Mutating a nanobody against a Myroides DUF3024 protein

The target is a DUF3024 domain-containing protein from Myroides.

Target sequence: MGKIVDFDEERIKQFVESLRSDDPEIRKKLDNDFDKDGNSYILVEVRPDWMDPSIIRRHPFAKFKFIGTQKIWKLYWLRANGKWQLYDPLLEVKDLDQIFEEIRKDPYGCFFG

Starting nanobody, numbered sequentially rather than by an antibody scheme: EVQLVESGGGLVQPGGSLRLSCAASGFDFDISSMHWVRQAPGKGLEWIGRIAYIGVTNYAPSLKSLVTISRDNSKNTLYLQMNSLRAEDTATYYCVRSGGPGAFAYFSHWGQGTTVTVSS

This is the structural model for those sequences.
């Protein structure tokens, strides 16, 4: 029997897929993926290195952390200094769709620069 | 090398409109988030707004009804449309490339600026 995390992983996968360009040539320059780390999902941009395009870089930009005891999600954004910071405008979220909508709007420029 | 060259500044009367352009080269413009920032004489830097590479736009609340940022990826050009100009909009306007995902205030490359003077 699948865990609730497995269902949430599929929703996160679908969200990440929705961020990917429909154009394969643009995908070569910028694509999207995610990594799982315990109860956290880390969204990344995939880009060739600016100095050496043969090197492909994975740049984290958002982290979703599930708090099992409270059944809530915490959203983090990555500051320019490389540190994760709790996303204060949207605290303690039960429904991932709220997080997805907030990221798409990016009202403070935290996720897409 | 990255280059950002602003143009379209000049003298305009209060109430007028002006469109600034920023020609970009030396990087993949169509996957870069771009910003406009201004500096009035003797004042600090003021963020105007941004257009992300995914197309979403955001503006400083005080300017939201007065400005529009757009881009033409086929020309590697960023635009700032300003309407209902006031004397307080007198400033040097800079085109700025975001350094990557994340930090709202991180600006990796700056143009030399174009000056707008609003005077009656």
């Amino acid at each position: 029997m699948g865990k609730i995390v497995d269902f949430d992983e599929e929703r996160i996968k679908q969200f990440v897929e929705s961020l990917r360009s429909d154009d394969p040539e643009i995908r070569k320059k910028l694509d999207n993926d995610f990594d799982k780390d315990g109860n956290s999902y880390i969204l990344v941009e995939v880009r060739p290195d600016w100095m050496d395009p043969s090197i492909i870089r994975r740049h984290p930009f958002a982290k979703f952390k599930f708090i099992g005891t409270q059944k809530i999600w915490k959203l983090y954004w990555l500051r320019a200094n490389g540190k994760w910071q709790l996303y204060d405008p949207l605290l303690e979220v039960k429904d991932l769709d709220q997080i997805f909508e907030e990221i798409r709007k990016d009202p403070y420029g935290c996720f897409f620069g | 090398e990255v280059q950002l060259v602003e143009s379209g500044g000049g003298l305009v009367q209060p109430g007028g409109s002006l469109r600034l352009s920023c020609a970009a080269s030396g990087f993949d413009f169509d996957i870069s988030s771009m910003h406009w920032v201004r500096q009035a004489p003797g004042k600090g830097l003021e963020w105007i707004g941004r257009i992300a590479y995914i197309g979403v736009t955001n503006y400083a609340p005080s300017l939201k009804s007065l400005v529009t940022i757009s881009r033409d990826n086929s020309k590697n050009t960023l635009y700032l449309q300003m309407n209902s100009l006031r004397a307080e909009d007198t400033a040097t306007y800079y085109c700025v490339r975001s350094g990557g995902p994340g930090a709202f205030a991180y600006f990796s490359h700056w143009g030399q600026g174009t000056t707008v003077t609003v005077s009656s």

All structures and binding effects described here are computed, not measured.

Trial 1 mutates the binder's valine 56 to glycine in CDR2 and tyrosine 106 to phenylalanine in CDR3. Incorporating the pair is predicted to boost affinity, and both are kept. Val56 rests against target Lys105, whereas Gly56 only grazes it and Arg104. Position 106 trades contact with target Ala80 for a light touch on Trp50. Binder Asn58 and Ala105 gain contact with target Tyr108 and Gly113 respectively, although binder Asp30 loses its salt bridge to target Lys29. Less bulk may let neighboring residues settle closer.

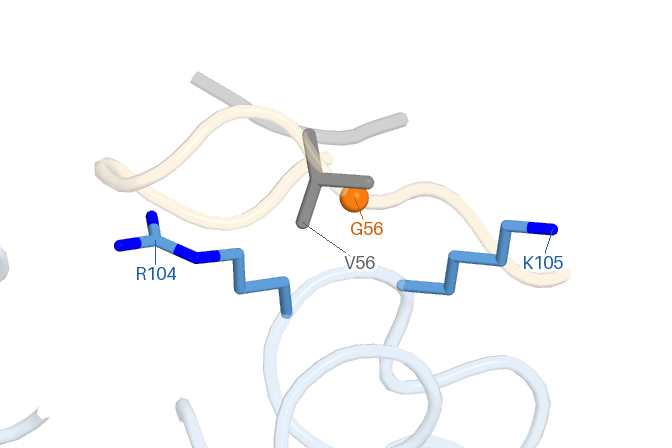
Valine 56 to glycine beside target Arg104 and Lys105, with the old side chain gray, the new residue orange and target residues blue. Here and below, any dashes link polar atoms that lie close in one sampled model; the description keeps to bonds found in a majority of the models.

Trial 2 changes serine 33 to arginine in CDR1 and tyrosine 53 to asparagine in CDR2. Predicted affinity afterward stands far below that of the best design so far, and neither is kept. Ser33 sits against the target's terminal Gly113, while Tyr53 lies against target Leu30 and Phe112 and hydrogen-bonds to Glu45. The mutant cannot be placed reliably, so crowding by arginine and loss of the aromatic ring are only possible explanations.

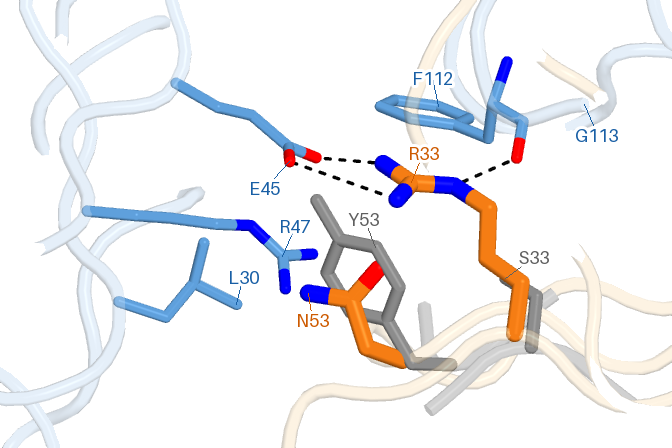
Serine 33 to arginine and tyrosine 53 to asparagine, with target Leu30, Glu45, Phe112 and Gly113.

Trial 3 mutates alanine 52 to methionine in CDR2 and alanine 103 to tryptophan in CDR3. This leaves the nanobody a roughly equal binder in the prediction, and the pair is set aside. Met52 firms up a faint contact with target Phe112, while Trp103 merely brushes target Gly109 instead of Leu78. Elsewhere, the salt bridge to target Lys29 passes from binder Asp28 to Asp30, and binder Ile31 loses its backbone hydrogen bond to target Arg47. Gains and losses plausibly cancel.

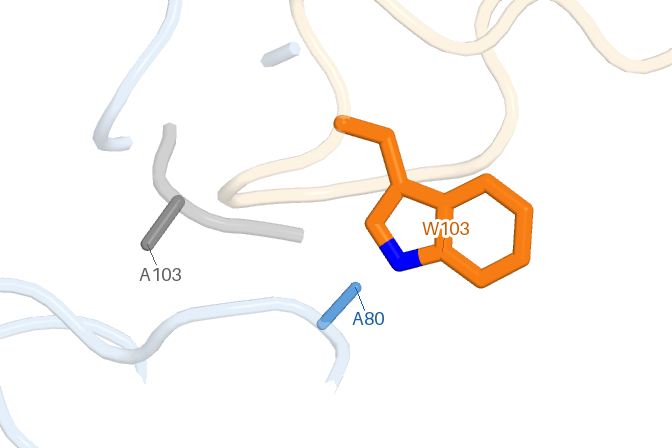
Alanine 103 to tryptophan near target Ala80, with the old binder overlaid on the new pose.

Trial 4 changes aspartate 28 to tyrosine in CDR1 and glycine 102 to methionine in CDR3. The computed effect on binding is strongly negative, and both are dropped. Tyr28 still meets target Lys29 but has no charge to sustain the salt bridge. Met102 gives up glycine's backbone hydrogen bond with target Phe111 for glancing contacts around Gly109 and Cys110. Either lost polar interaction could account for the decline.

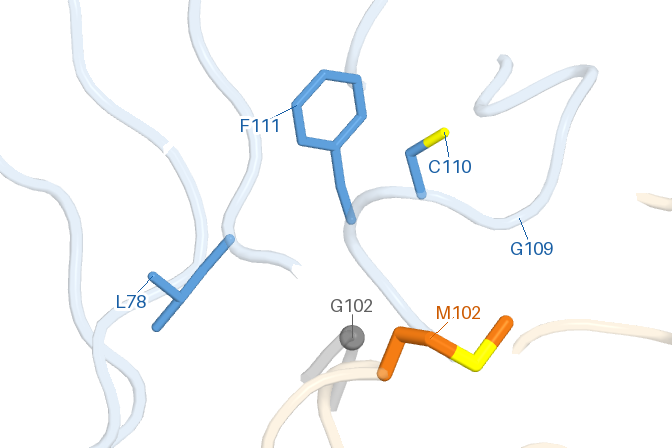
Glycine 102 to methionine among target Leu78, Gly109, Cys110 and Phe111.

Trial 5 mutates serine 32 to tyrosine in CDR1. Incorporating it is expected to raise affinity, and it is carried forward. Serine has no stable partner, but the tyrosine reaches target Arg47, and aromatic rings pair well with arginine's flat, charged group. Binder Phe104 also gains contact with target Pro60 and Leu78, and binder Ser98 with target Gly113, so part of the benefit may be indirect.

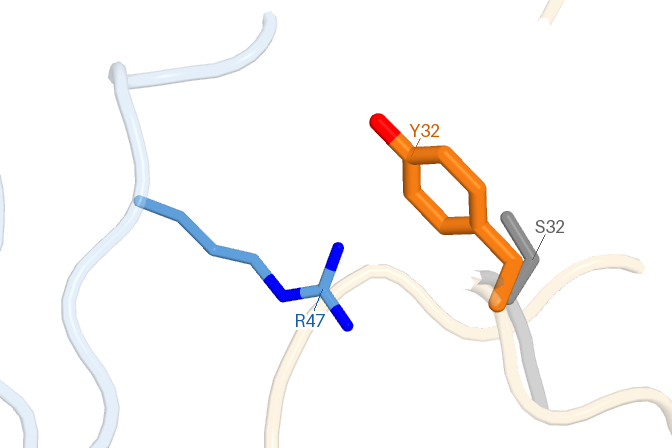
Serine 32 to tyrosine beside target Arg47.

Trial 6 changes asparagine 58 to serine in CDR2 and proline 101 to arginine in CDR3. Modelled affinity falls below that of the best design so far, which stays unchanged. Ser58 retains contact with target Pro107 and Tyr108. Arg101 keeps proline's contacts with target Glu45, His59 and Phe61, adding a salt bridge to Glu45 and a hydrogen bond to the Phe111 backbone. However, binder Gly102 and Arg50 lose their hydrogen bonds to the target backbone at Phe111 and Gly113, which may outweigh those additions.

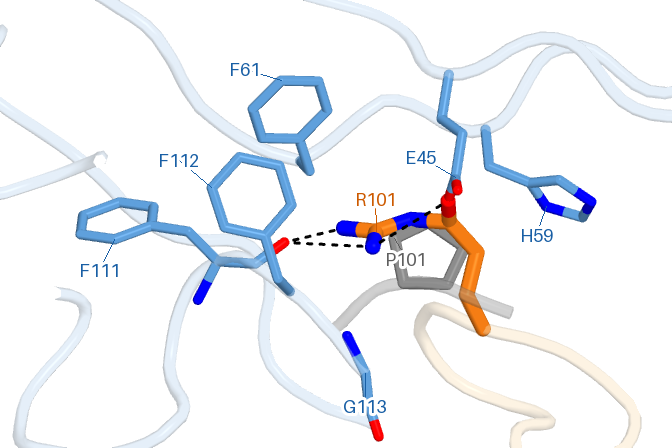
Proline 101 to arginine with target Glu45, His59, Phe61 and Phe111.

Trial 7 mutates glycine 99 to glutamate and alanine 105 to serine, both in CDR3. They leave the nanobody a stronger predicted binder and are retained. Glu99 lies against target Trp50, where glycine has no lasting contact, and Ser105 touches target Gly113 as alanine does. Binder Ser98 loosens from that same glycine. The added Trp50 contact is a plausible source of the gain, but neither mutation is tested alone.

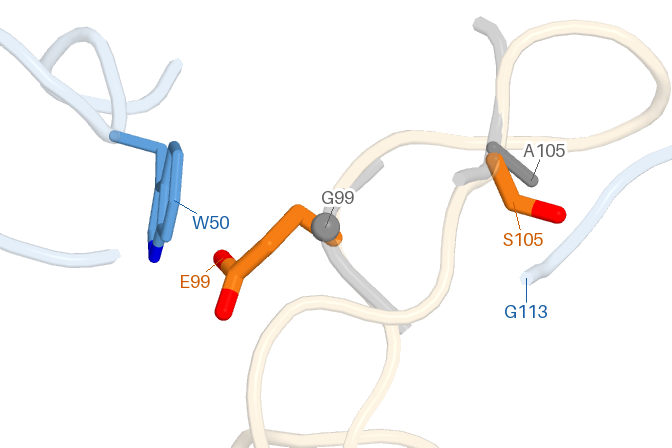
Glycine 99 to glutamate and alanine 105 to serine, with target Trp50 and Gly113.

Trial 8 changes serine 108 to glycine in CDR3. The predicted effect on binding is negative, so serine stays. Removing the side chain removes its contact with target Trp50. Binder Arg50 also lets go of target Gly113, and binder Gly102 loses its hydrogen bond to target Phe111. New contacts, including a hydrogen bond from binder His35 to target Gly113, apparently do not compensate. Glycine may also make the loop too flexible.

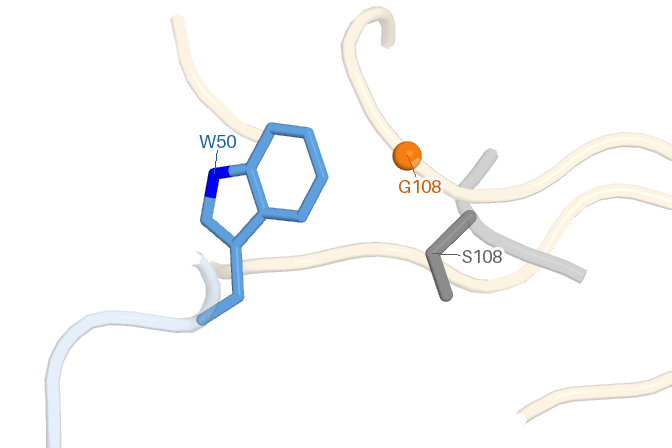
Serine 108 to glycine beside target Trp50.

Trial 9 mutates serine 33 to tyrosine and tyrosine 53 to leucine. Incorporating them is predicted to reduce affinity sharply, and both are discarded. No dependable bound arrangement emerges, so there are no new contacts to interpret. Leucine is hydrophobic but cannot reproduce Tyr53's hydrogen bond to target Glu45, and a ring at position 33 may be too large to sit by target Gly113.

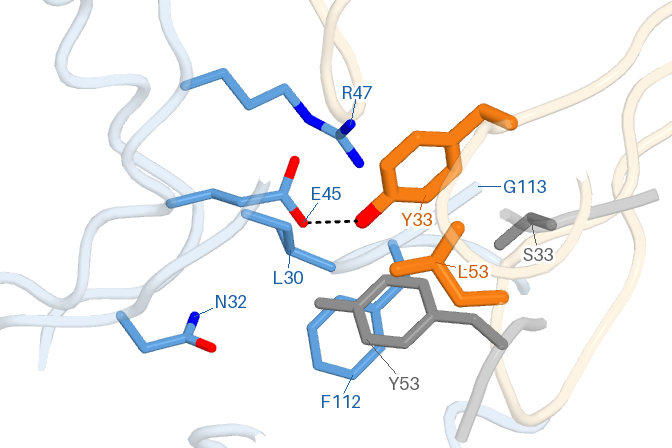
Serine 33 to tyrosine and tyrosine 53 to leucine, with target Leu30, Glu45, Phe112 and Gly113.

Trial 10 changes aspartate 28 to glycine and, in CDR3, arginine 97 to serine. Computed affinity then stands below that of the best design so far, and neither is adopted. Gly28 loses both the packing and the salt bridge with target Lys29, while Ser97 loses only a marginal touch on target Trp50. A backbone hydrogen bond appears between binder Gly100 and target Gly113. The missing salt bridge seems the likelier cost, though Arg97 could also support the loop.

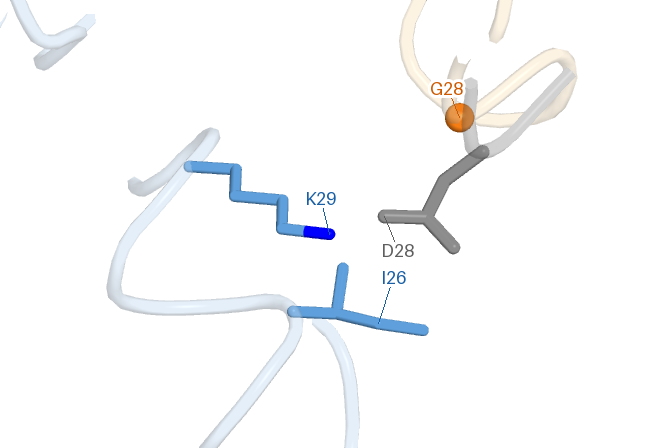
Aspartate 28 to glycine near target Ile26 and Lys29.

Trial 11 mutates asparagine 58 to lysine. This leaves a weaker binder by prediction, so asparagine remains. Lysine preserves the contacts with target Pro107 and Tyr108 and adds a hydrogen bond to the Tyr108 backbone. Meanwhile, binder Ser33 and Ser105 come away from target Gly113, and binder Arg50 loses its hydrogen bond to target Phe112. The longer side chain seems to gain locally while disturbing the fit around the target's C-terminus.

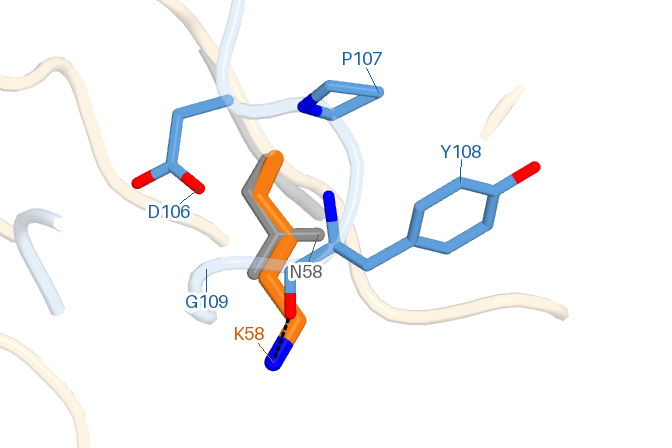
Asparagine 58 to lysine alongside target Asp106, Pro107, Tyr108 and Gly109.

Trial 12 changes alanine 103 to glutamate and phenylalanine 104 to methionine in CDR3. The modelled effect on binding is positive, and both go forward. Ala103 simply touches target Arg79, whereas Glu103 forms a salt bridge with it, contacts Trp77 and Ala80, and hydrogen-bonds to the Ala80 backbone. Position 104 shifts from target Leu78 to Ala80, and binder Gly102 gains a backbone hydrogen bond with target Phe112. Charge pairing is a reasonable explanation, although methionine may share the credit.

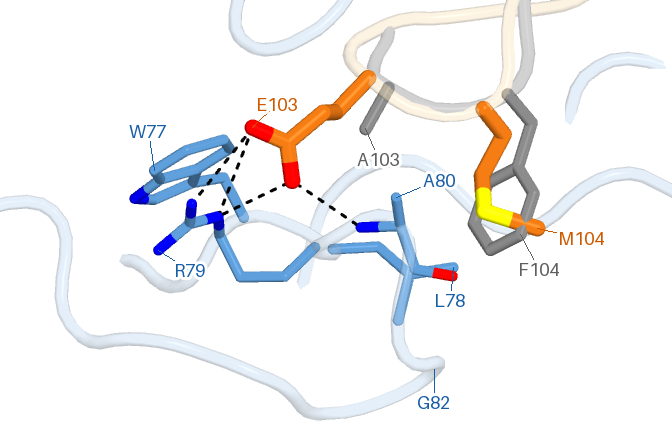
Alanine 103 to glutamate and phenylalanine 104 to methionine, with target Trp77, Leu78, Arg79 and Ala80.

Trial 13 mutates glycine 56 to leucine. Incorporating it is expected to lower affinity greatly, so glycine is retained. Leucine presses against target Lys105 and Asp106, but its CDR2 neighbors lose ground. Arg50 loses its hydrogen bond to the target Asp106 backbone, Ala52 its contact with target Phe112, and Ile54 its contact with target Arg104. This suggests that bulk at position 56 props the loop away from the surface.

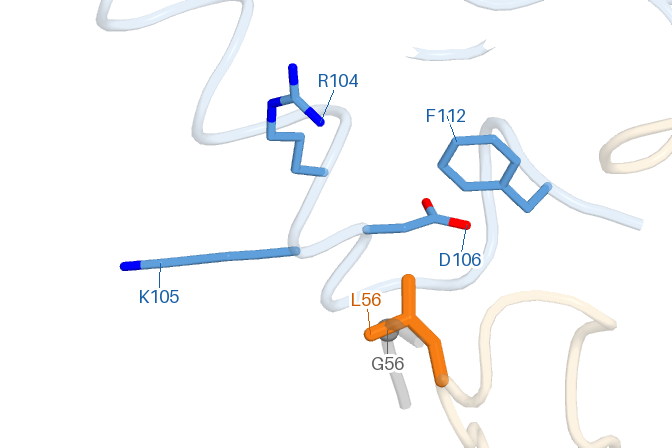
Glycine 56 to leucine with target Arg104, Lys105, Asp106 and Phe112.

Trial 14 changes glycine 56 to valine and serine 108 to aspartate. Predicted affinity lands far below that of the best design so far, and both are rejected. Valine regains target Lys105, but as with leucine, binder Arg50 loses its hydrogen bond to target Asp106 and binder Ala52 leaves target Phe112. Asp108 also forfeits serine's contact with target Trp50. Both positions are sensitive when mutated alone, so both may contribute.

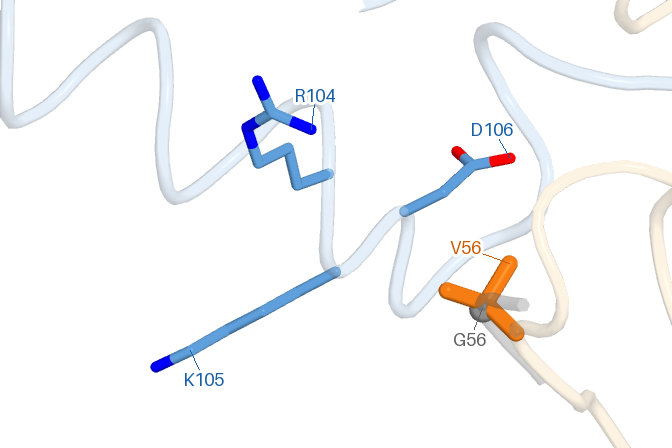
Glycine 56 to valine beside target Arg104, Lys105 and Asp106.

Trial 15 mutates serine 98 to leucine and glutamate 103 to tyrosine in CDR3. The pair leaves a much weaker predicted binder and is not kept. Leu98 makes fuller contact with target Gly113, while binder Ser33 loses its packing there. Tyr103 meets target Asn81 and Gly82, abandoning the Arg79 salt bridge and the Ala80 hydrogen bond. That supports a role for the acid at 103, without excluding crowding by leucine.

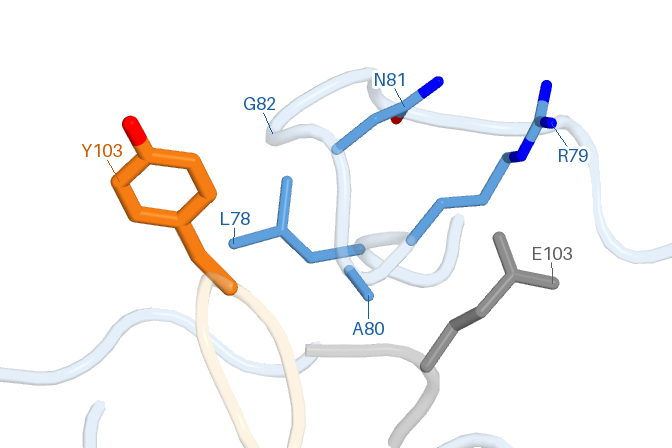
Glutamate 103 to tyrosine near target Arg79, Ala80, Asn81 and Gly82, with the old binder overlaid on the new pose.

Trial 16 changes isoleucine 31 to leucine in CDR1 and tyrosine 53 to arginine. The computed effect on binding is severely negative, and neither is retained. Leu31 keeps isoleucine's contacts and adds target Ile26. Arg53 still touches target Leu30 and Phe112, forms a salt bridge with Glu45 and hydrogen-bonds to Asn32, but brings its positive charge close to target Arg47. Binder Arg50 and Gly102 lose their hydrogen bonds to target Phe112. Repulsion and these losses may overwhelm the new salt bridge.

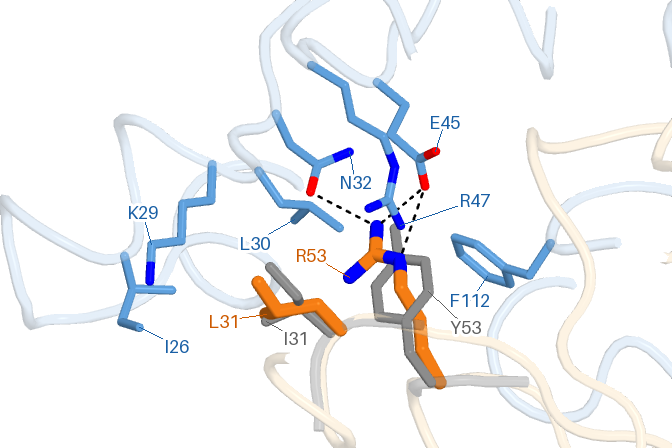
Isoleucine 31 to leucine and tyrosine 53 to arginine, with target Ile26, Leu30, Glu45, Arg47 and Phe112.

Trial 17 mutates tyrosine 32 to aspartate and serine 33 to asparagine. Incorporating these is predicted to reduce affinity, and they are dropped. Tyr32 by now only skims target Arg47, and Asp32 replaces that touch with a salt bridge, while Asn33 stays against target Gly113. Yet binder Glu99, Ser108 and His109 all lose contact with target Trp50. The CDR1 changes may shift the binder enough to unseat this part of CDR3.

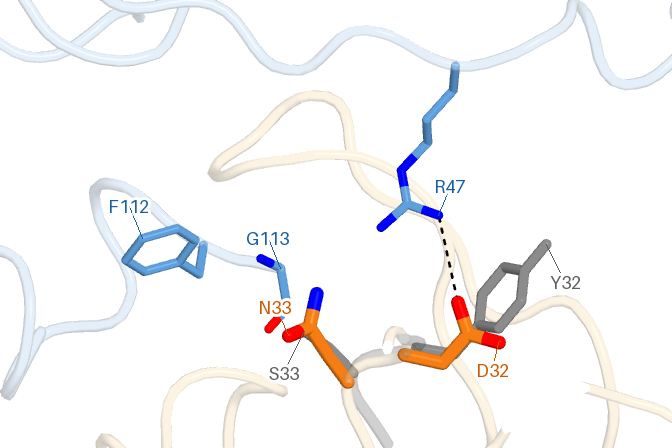
Tyrosine 32 to aspartate and serine 33 to asparagine, with target Arg47, Phe112 and Gly113.

The best design overall comes from trial 12. It has a confidently modelled interface and is predicted to bind far better than the starting nanobody. Its new residues are Tyr32, Gly56, Glu99, Glu103, Met104, Ser105 and Phe106.

Final sequence: EVQLVESGGGLVQPGGSLRLSCAASGFDFDIYSMHWVRQAPGKGLEWIGRIAYIGGTNYAPSLKSLVTISRDNSKNTLYLQMNSLRAEDTATYYCVRSEGPGEMSFFSHWGQGTTVTVSS

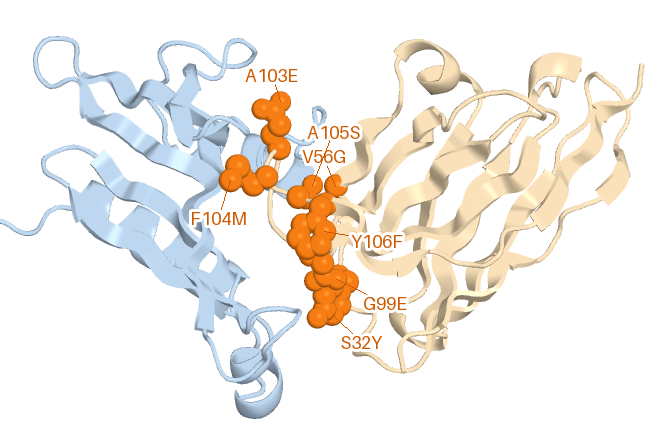
The whole final complex, with the target pale blue, the binder pale orange and side chains that differ from the start as orange spheres.

The predictions favor a binder that holds the target's C-terminal backbone, from Phe111 to Gly113, through hydrogen bonds from Arg50 and Gly102, with the small Ser33 and Ser105 alongside. Binder Arg50 also pairs with target Asp106. Single mutations support glycine over leucine at binder position 56, tyrosine over serine at 32, asparagine over lysine at 58 and serine over glycine at 108.

Paired mutations suggest, less directly, acids at binder positions 28 and 103 facing target Lys29 and Arg79, and a tyrosine at 53 that covers target Leu30 and Phe112 while bonding to Glu45. The favored design also surrounds target Trp50 with binder Glu99, Phe106, Ser108 and His109. The predictions argue against bulk at 56 and, more tentatively, against large side chains at 33 and 102 or positive charge at 53. They give little reason to accept a new salt bridge or hydrogen bond that costs the binder its hold on the target's C-terminus or Trp50.